# Antibody variants against NTF2-related export protein 2

Our target is NTF2-related export protein 2: MATSLDFKTYVDQACRAAEEFVNIYYETMDKRRRALTRLYLDKATLIWNGNAVSGLDALNNFFDTLPSSEFQVNMLDCQPVHEQATQSQTTVLVVTSGTVKFDGNKQHFFNQNFLLTAQSTPNNTVWKIASDCFRFQDWSSS

We start from this antibody Fv, with its heavy chain (HC) and light chain (LC) each numbered sequentially: VH: QVQLQESGPGLVKPSQTLSLTCSFSGFSMTKVFVLVGWIRQPSGKGLEWLAHINHADEAQYNPSLKSRLTISKDTSKNQVSLKITSVTAADTAVYFCAREQAQLEYIDSWGQGTLVTVSS VL: DIQMTQSTSSLSASVGDRVTITCRASQSTDGNLNWYQQKPGKAVKLLIYWADILESGVPSRFSGSGSGTDYTLTISSLQQEDFATYFCQQTYSQPPTFGQGTKLEIK

Computed backbone of the complex, before any changes:
């Protein structure tokens, strides 16, 4: 049936971009922290362990306060968001989980969720974070 | 190791079509945020970006030259080609192939360049 | 098109000097400003992207600053291998455009 194969192919293509974006994201977070907010929309929101951060200035200030990090992503899931929910804006839901150390300290388990949207710039198409939710999940590390 | 190498005709007569090929190694154009493109440097002038192409054959062109430019790729051969139609002396330049990072918008690798002279 | 101007086409300096190269845009580039190094016989090299972020493997004596229309590249203590031509590039609008270059020469 062409519809089920078309859907699997569509998800696979969207996840290719999401996987490459996630690699850029965590490398930027670990090694080029000052560039990190370039990956966010101007009005993007972050929920970090339940604490809201909204807009690029607040995101810059927040990320500058975080210690040096070492992220390891162990799992990534993604899917396109149905166009009915986004007024046909290309949008992908991405879920990551894995481990992180801050300042080489105790390792934490984490889960992070992104809504990514494709943005046309004058020069090319880039992907930006519209919404970001991050949580330590050490309770599941038993 | 990433390497890009340009090849071109060296000399082209006015009104003809200039064809350039970039052969590259150490990366593949299957990645979503990889772009390969062309920049030129006329003698005594600054650098001018011409075009780039992505994994899905989506191309962007300098608007001032768009009617004369065609960029294409052959992913299996690791090659990107540029054609410039109806050349004049103003098209005399060193032509560079370059790899761009689409997400962060910079050029991370350049070829050494090839000189093309347009002369009768 | 956004015009990029490097007001100095050539600079003379000695090893150990602090050198500053400037780049001015005809309109704001919102920090989408890159710096490249060009030496004869070698491939052009990315130094700095997004105005002030150092590319991996580039020595820490290189730094960038600026915003809006005015940007600078600084080399804090010039080394023999730093004699080259430096140019800026904006990627804020299409087409991306370059400054004409500043050649750094031995005094």
């Amino acid at each position: 049936m062409a519809t089920s194969l078309d859907f699997k192919t569509y998800v696979d293509q969207a996840c290719r971009a999401a996987e490459e974006f996630v690699n850029i994201y965590y490398e930027t977070m670990d090694k080029r922290r000052r560039a990190l907010t370039r990956l966010y929309l101007d009005k993007a929101t972050l929920i970090w362990n339940g604490n809201a951060v909204s807009g690029l200035d607040a995101l810059n200030n927040f990320f500058d306060t975080l210690p040096s990090s070492e992220f390891q992503v162990n799992m990534l899931d993604c899917q396109p968001v149905h166009e009915q929910a986004t007024q046909s804006q290309t949008t992908v839901l991405v879920v990551t989980s894995g481990t992180v150390k801050f300042d080489g300290n105790k390792q934490h388990f984490f889960n992070q969720n992104f809504l990514l949207t494709a943005q046309s710039t004058p020069n090319n198409t880039v992907w930006k974070i519209a919404s970001d939710c991050f949580r330590f999940q050490d309770w599941s590390s038993s | 190791q990433v390497q890009l190498q340009e090849s071109g005709p060296g000399l082209v007569k006015p009104s003809q079509t200039l064809s350039l090929t970039c052969s590259f190694s150490g990366f593949s154009m299957t990645k979503v945020f990889v772009l390969v493109g062309w920049i030129r440097q006329p003698s005594g002038k600054g650098l001018e970006w011409l075009a780039h192409i992505n994994h899905a054959d989506e191309a962007q062109y300098n608007p001032s030259l768009k009617s004369r430019l065609t960029i294409s790729k052959d992913t299996s051969k690791n090659q990107v080609s540029l054609k410039i139609t109806s050349v004049t002396a103003a098209d005399t330049a060193v032509y560079f192939c370059a790899r761009e990072q689409a997400q962060l918008e910079y050029i991370d690798s350049w070829g050494q360049g090839t000189l093309v002279t347009v002369s009768s | 098109d956004i015009q990029m101007t490097q007001s100095t086409s050539s600079l003379s300096a000695s090893v150990g000097d602090r050198v500053t190269i400037t780049c001015r845009a005809s309109q704001s580039t919102d920090g989408n400003l890159n710096w490249y190094q060009q030496k004869p016989g070698k491939a052009v090299k990315l130094l700095i992207y997004w105005a002030d972020i150092l590319e991996s493997g580039v020595p820490s004596r290189f730094s960038g600053s600026g915003s809006g229309t005015d940007y600078t590249l600084t080399i804090s203590s010039l080394q023999q291998e730093d004699f080259a031509t430096y140019f800026c590039q904006q990627t804020y609008s299409q087409p991306p455009t370059f400054g004409q270059g500043t050649k750094l020469e031995i005094k």

Every structure and binding outcome here comes from prediction, and none from measurement.

1. After HC Phe33→Arg and LC Trp50→Gln, the binder is predicted to hold the target far more loosely than the reference, our best design so far, which for now is the starting one. In the reference, HC Phe33 in CDR-H1 lies against the target's Glu20, Phe21, Ile24 and Trp127, while LC Trp50 in CDR-L2 rests on target Arg38. The variant cannot be placed reliably. Trading aromatic rings for polar groups probably costs packing, but we cannot divide the blame.

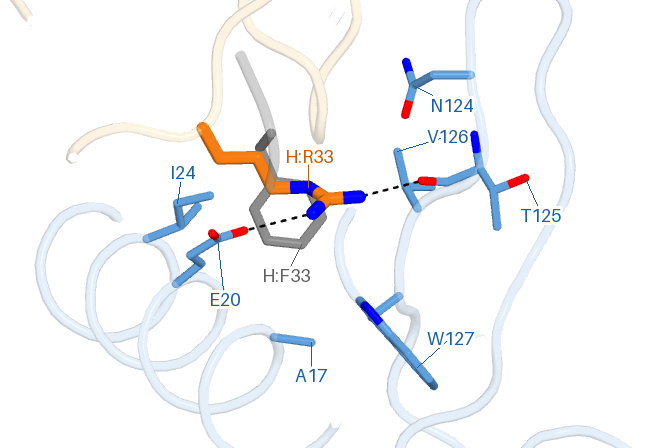
HC Phe33→Arg, with the old side chain in gray, the new one in orange, and target residues including Glu20, Ile24 and Trp127 in blue. In every panel, a dashed line is a polar contact in that particular model; a bond that most other predictions lack is treated as absent in the text.

2. As a variant of the reference, HC Gln103→Trp is a far weaker predicted binder. This CDR-H3 glutamine fits among the target's Phe21, Ile24, Leu39, Val126 and Trp127, and hydrogen-bonds to the Trp127 backbone. With tryptophan, no dependable pose emerges. The ring is probably too bulky, and unable to reproduce the amide's bond.

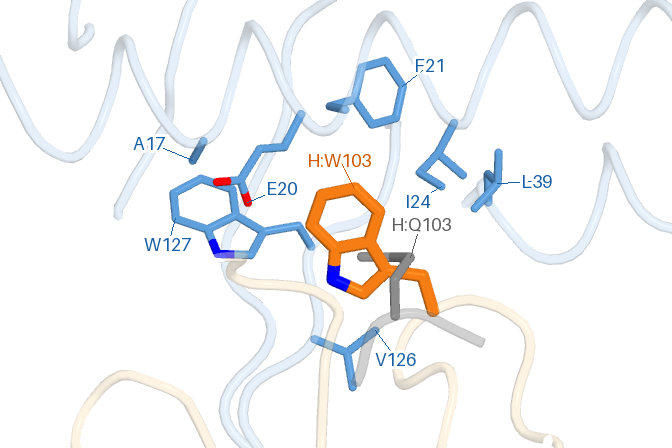
HC Gln103→Trp, with target Phe21, Ile24, Leu39, Val126 and Trp127.

3. The pair HC Val32→Met and HC Ala102→Asn seems to hurt predicted binding badly. HC Val32 sits against the target's helical Arg16, Ala17 and Glu20, while HC Ala102 only grazes target Asn124 and Val126. Both replacements are larger, so crowding is plausible, although we have no trustworthy complex to inspect.

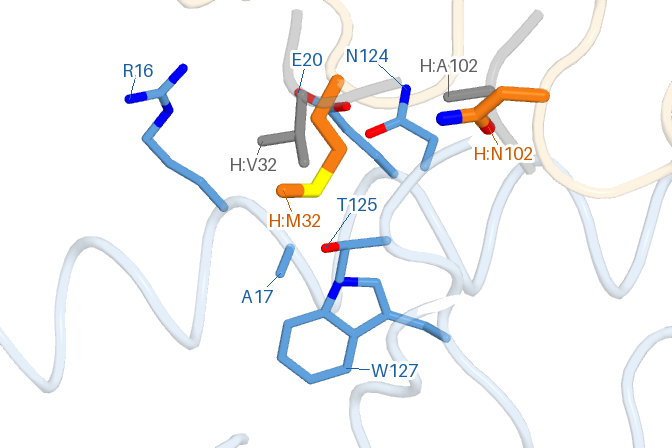
HC Val32→Met and HC Ala102→Asn, with target Arg16, Ala17, Glu20 and Asn124.

4. After LC Gln94→Trp, the modelled binder holds on about as tightly as the reference. In CDR-L3, the glutamine touches target Pro122, and tryptophan extends that contact to Asn123. Meanwhile, LC Asp52 loses a backbone hydrogen bond to target Arg34. There is no net gain, so the reference stays.

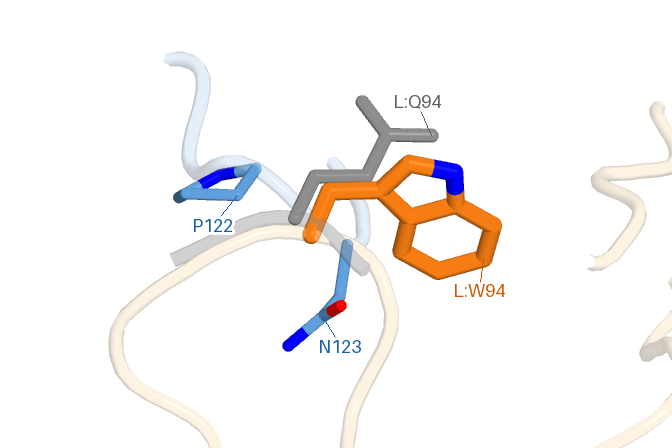
LC Gln94→Trp, with target Pro122 and Asn123.

5. The LC Gln94→Ser variant is a stronger predicted binder. Serine keeps the contact with target Pro122 and adds a hydrogen bond to Asn123, while neighbouring LC Ser93 gains a backbone bond to that same asparagine. Taken with the previous round, this suggests that the target loop rewards a small, well-placed polar group more than bulk. We carry this edit forward.

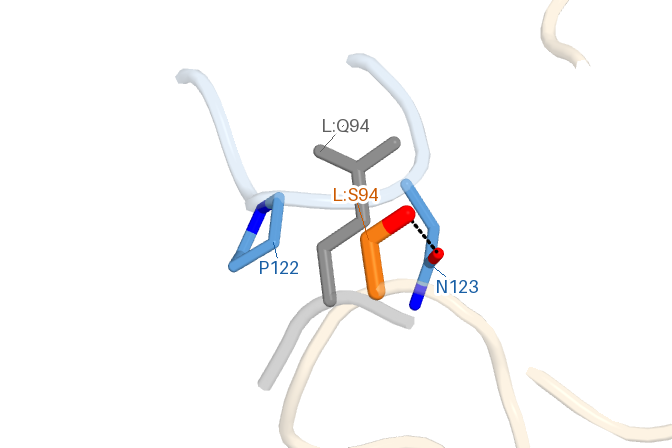
LC Gln94→Ser, with target Pro122 and Asn123.

6. Combining HC Phe33→Leu with HC Glu105→Ile seems to do nothing to predicted binding. Leucine keeps the packing and backbone bond with target Glu20, but loses Phe21, Ile24 and Trp127. In CDR-H3, isoleucine exchanges a hydrogen bond to target Thr121 for contact with Val126. Elsewhere, HC Leu104 reaches target Ile24, HC Val32 stops packing against Glu20, and LC Ser93 loses its bond to Asn123. New hydrophobic contacts may offset the losses. We keep neither edit.

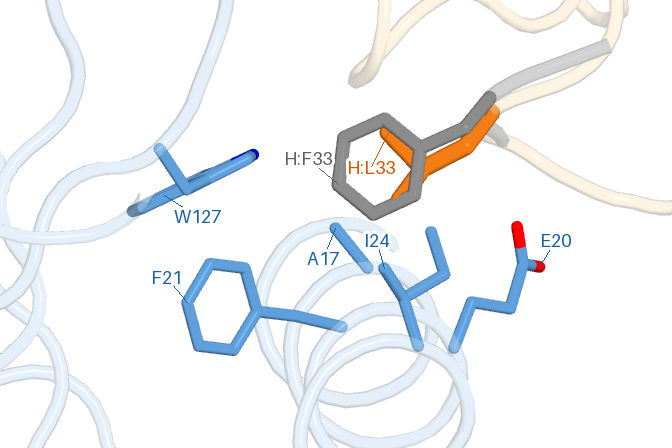
HC Phe33→Leu, with target Glu20, Phe21, Ile24 and Trp127.

7. After HC Val32→Asn and HC Gln103→Ile, we expect a far looser hold than the reference has. No convincing pose is found, so we reason from the old contacts. Asparagine puts a polar group where valine meets the target helix around Ala17. Isoleucine's side chain, though hydrophobic like its surroundings, cannot bond to the target's Trp127 backbone. Either edit, or both, could be responsible.

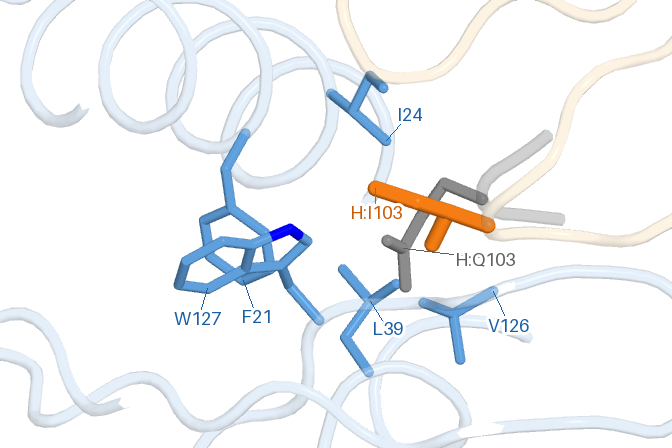
HC Gln103→Ile, with target Phe21, Ile24, Leu39, Val126 and Trp127.

8. As a variant of the reference, LC Glu55→Gln is computed to be a stronger binder. This CDR-L2 glutamate forms a salt bridge with target Arg32, whereas the neutral glutamine makes no lasting target contact. HC Gln103 also loses its packing against target Leu39, and LC Ile53 its packing against Arg34. These contacts do not explain the improvement. The variant becomes our reference.

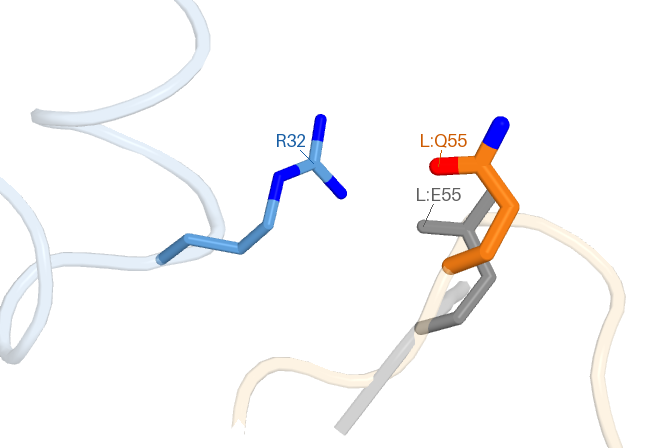
LC Glu55→Gln, with target Arg32.

9. Together, LC Tyr49→Leu and LC Pro95→Thr seem to hurt modelled binding severely. The framework tyrosine hydrogen-bonds to target Arg32, which leucine can only lean against. LC position 95 hardly reaches target Asn123 either way, but removing proline may loosen CDR-L3. Although CDR-H3 gains packing around target Arg38 and Leu39, it loses a contact with Val126, and hydrogen bonds disappear from HC His52 to Asn123 and from LC Asn32 to Arg38. The interface may be shifting as a whole, and neither edit is kept.

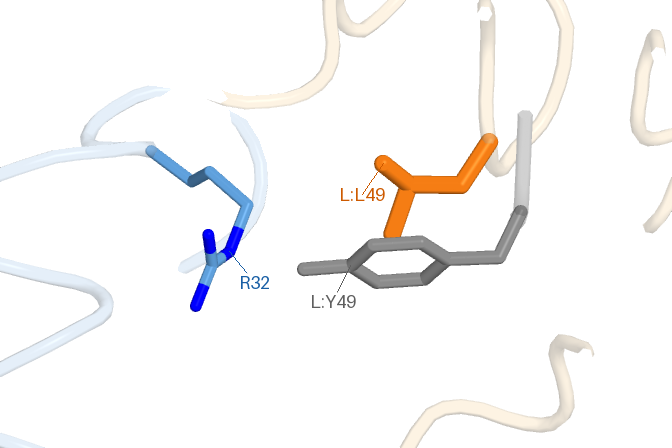
LC Tyr49→Leu, with target Arg32.

10. After HC Gln101→His and LC Ser93→Gly, the binder is predicted to hold on more tightly than the reference. In CDR-H3, histidine merely brushes target Ile24, as glutamine does. In CDR-L3, glycine preserves the backbone hydrogen bond to target Asn123, which needs no side chain. The unchanged contacts offer no explanation, and neither edit can take the credit alone. Both go forward.

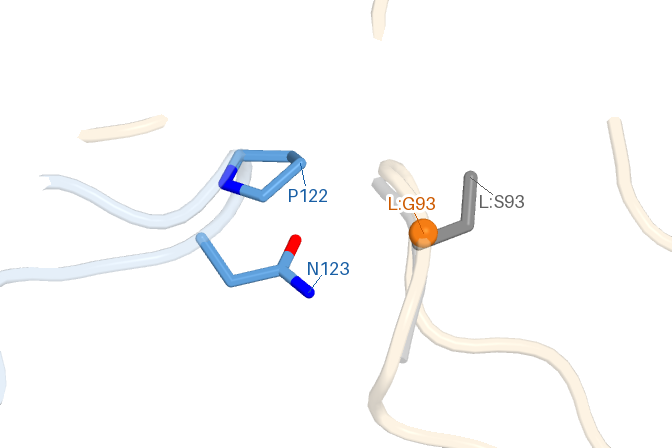
LC Ser93→Gly, with target Pro122 and Asn123.

11. The LC Thr29→Val variant is, by prediction, an equally effective binder. This CDR-L1 edit replaces a hydroxyl with a methyl group, and neither residue stays in touch with the target, which probably explains the tie. We retain threonine.

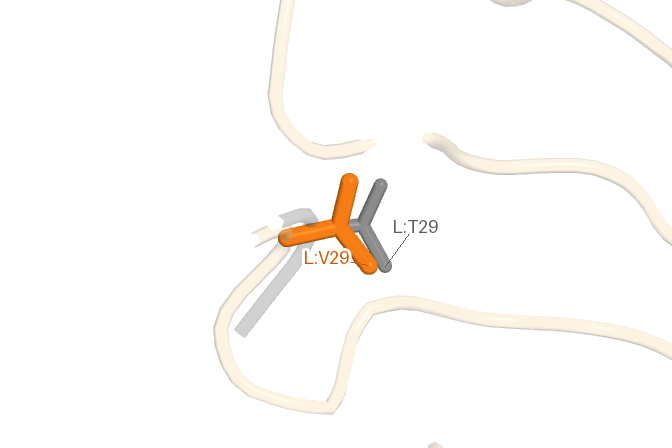
LC Thr29→Val, with no target residue near enough to show.

12. The LC Asp30→Ser edit seems to leave computed binding unchanged. Also in CDR-L1, the aspartate only skims target Arg38, while serine allows a backbone hydrogen bond to it. That bond may simply make up for a lost attraction between opposite charges. The reference stands.

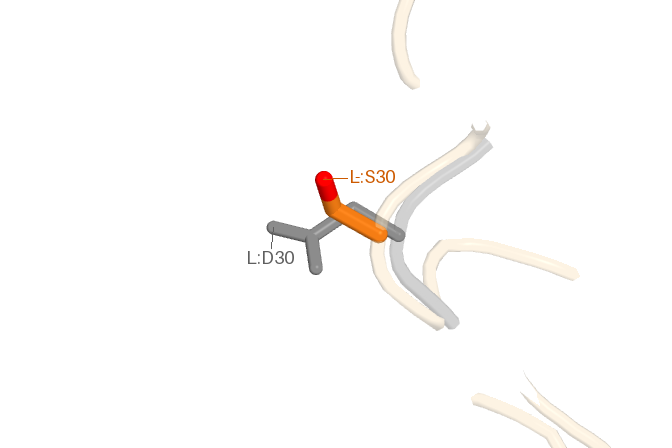
LC Asp30→Ser, with no target residue close enough to appear.

13. After LC Tyr49→Gln, the predicted hold is about as tight as the reference's. The hydrogen bond to target Arg32 gives way to a glancing contact, and HC Phe33 loses its backbone bond to target Glu20. Tyrosine therefore looks replaceable, and losing its bond is unlikely to explain round 9 by itself. The edit is not carried forward.

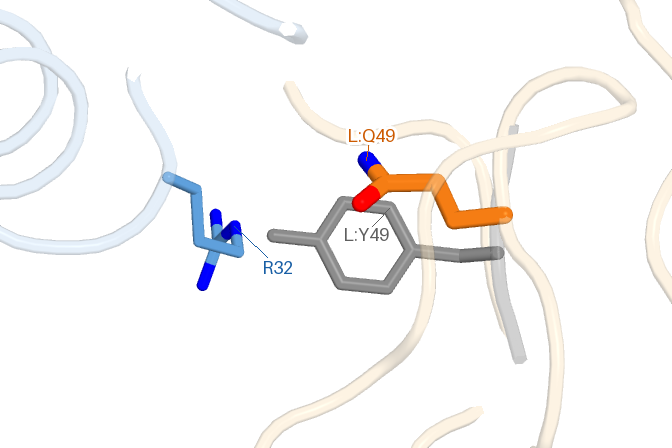
LC Tyr49→Gln, with target Arg32.

14. The variant with HC Lys31→Asn and HC Phe33→Lys is a far weaker predicted binder. HC position 31 largely lets go of target Glu20, while the new lysine keeps only its packing there, losing the backbone bond and the contacts with Phe21, Ile24 and Trp127. HC Val32 loses its bond to Glu20, and CDR-H3 loses packing against Phe21 and Asn124. New contacts with target Thr121 and Asn124 do not compensate. Rounds 1, 6 and 14 suggest that this hydrophobic patch tolerates leucine but resists positive charge, though each includes a second edit.

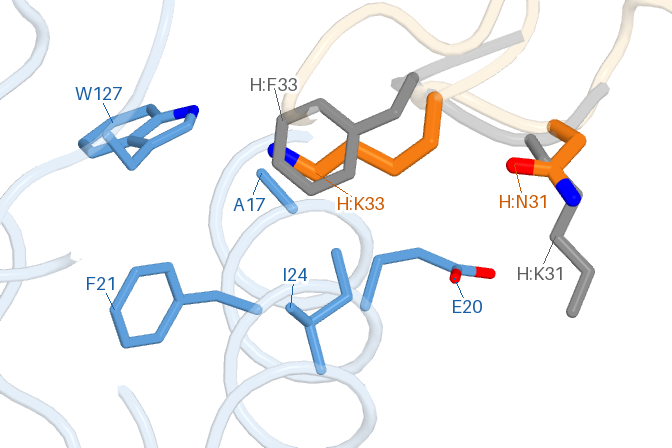
HC Phe33→Lys and HC Lys31→Asn, with target Glu20, Phe21, Ile24 and Trp127.

15. The LC Asp52→Glu edit seems to make no difference to predicted binding. The longer CDR-L2 side chain keeps the salt bridge with target Arg34, though the backbone hydrogen bond goes. Preserving the charge pair may be enough, and the reference stays.

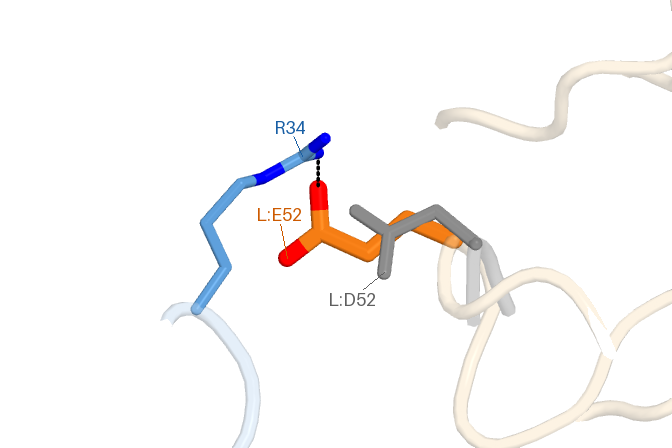
LC Asp52→Glu, with target Arg34.

Our best design is the one from round 10, carrying HC Gln101→His, LC Glu55→Gln, LC Ser93→Gly and LC Gln94→Ser. Its interface is modelled with confidence, and it is predicted to bind far better than the start: VH: QVQLQESGPGLVKPSQTLSLTCSFSGFSMTKVFVLVGWIRQPSGKGLEWLAHINHADEAQYNPSLKSRLTISKDTSKNQVSLKITSVTAADTAVYFCAREHAQLEYIDSWGQGTLVTVSS VL: DIQMTQSTSSLSASVGDRVTITCRASQSTDGNLNWYQQKPGKAVKLLIYWADILQSGVPSRFSGSGSGTDYTLTISSLQQEDFATYFCQQTYGSPPTFGQGTKLEIK

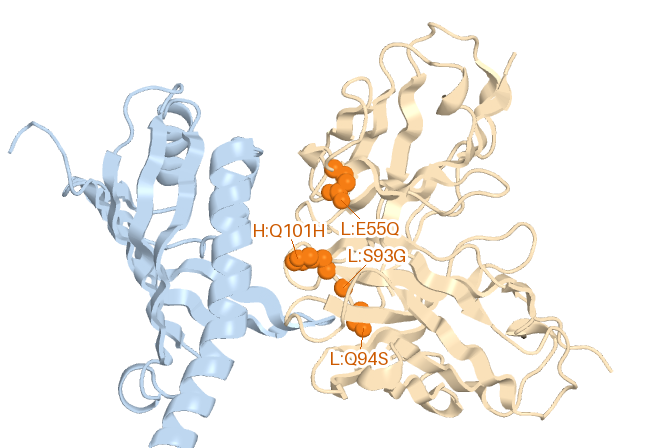
The whole final complex, with the target in pale blue, the binder in pale orange, and side chains that differ from the start as orange spheres.

So what does this target want? At its Phe21, Ile24 and Trp127 patch, the predictions favor a hydrophobic residue such as phenylalanine at HC 33, and glutamine at HC 103, which both packs and bonds to the target backbone. Beside them, compact HC Val32 fits against the helix. At the target's Pro122 and Asn123 loop, they favor serine at LC 94, amid backbone hydrogen bonds from CDR-L3. Glycine at LC 93 is favored together with histidine at HC 101.

Along the target's arginines, the best design keeps LC Trp50 against Arg38, and either acidic residue at LC 52 serves for Arg34. Yet neutral glutamine is preferred at LC 55, so a salt bridge is no guarantee of better predicted binding. The clearest thing to avoid is tryptophan at HC 103. On the less certain evidence of paired edits, the predictions also disfavor positive charge at HC 33, longer or polar residues at HC 32, isoleucine at HC 103, and leucine at LC 49 combined with threonine at LC 95.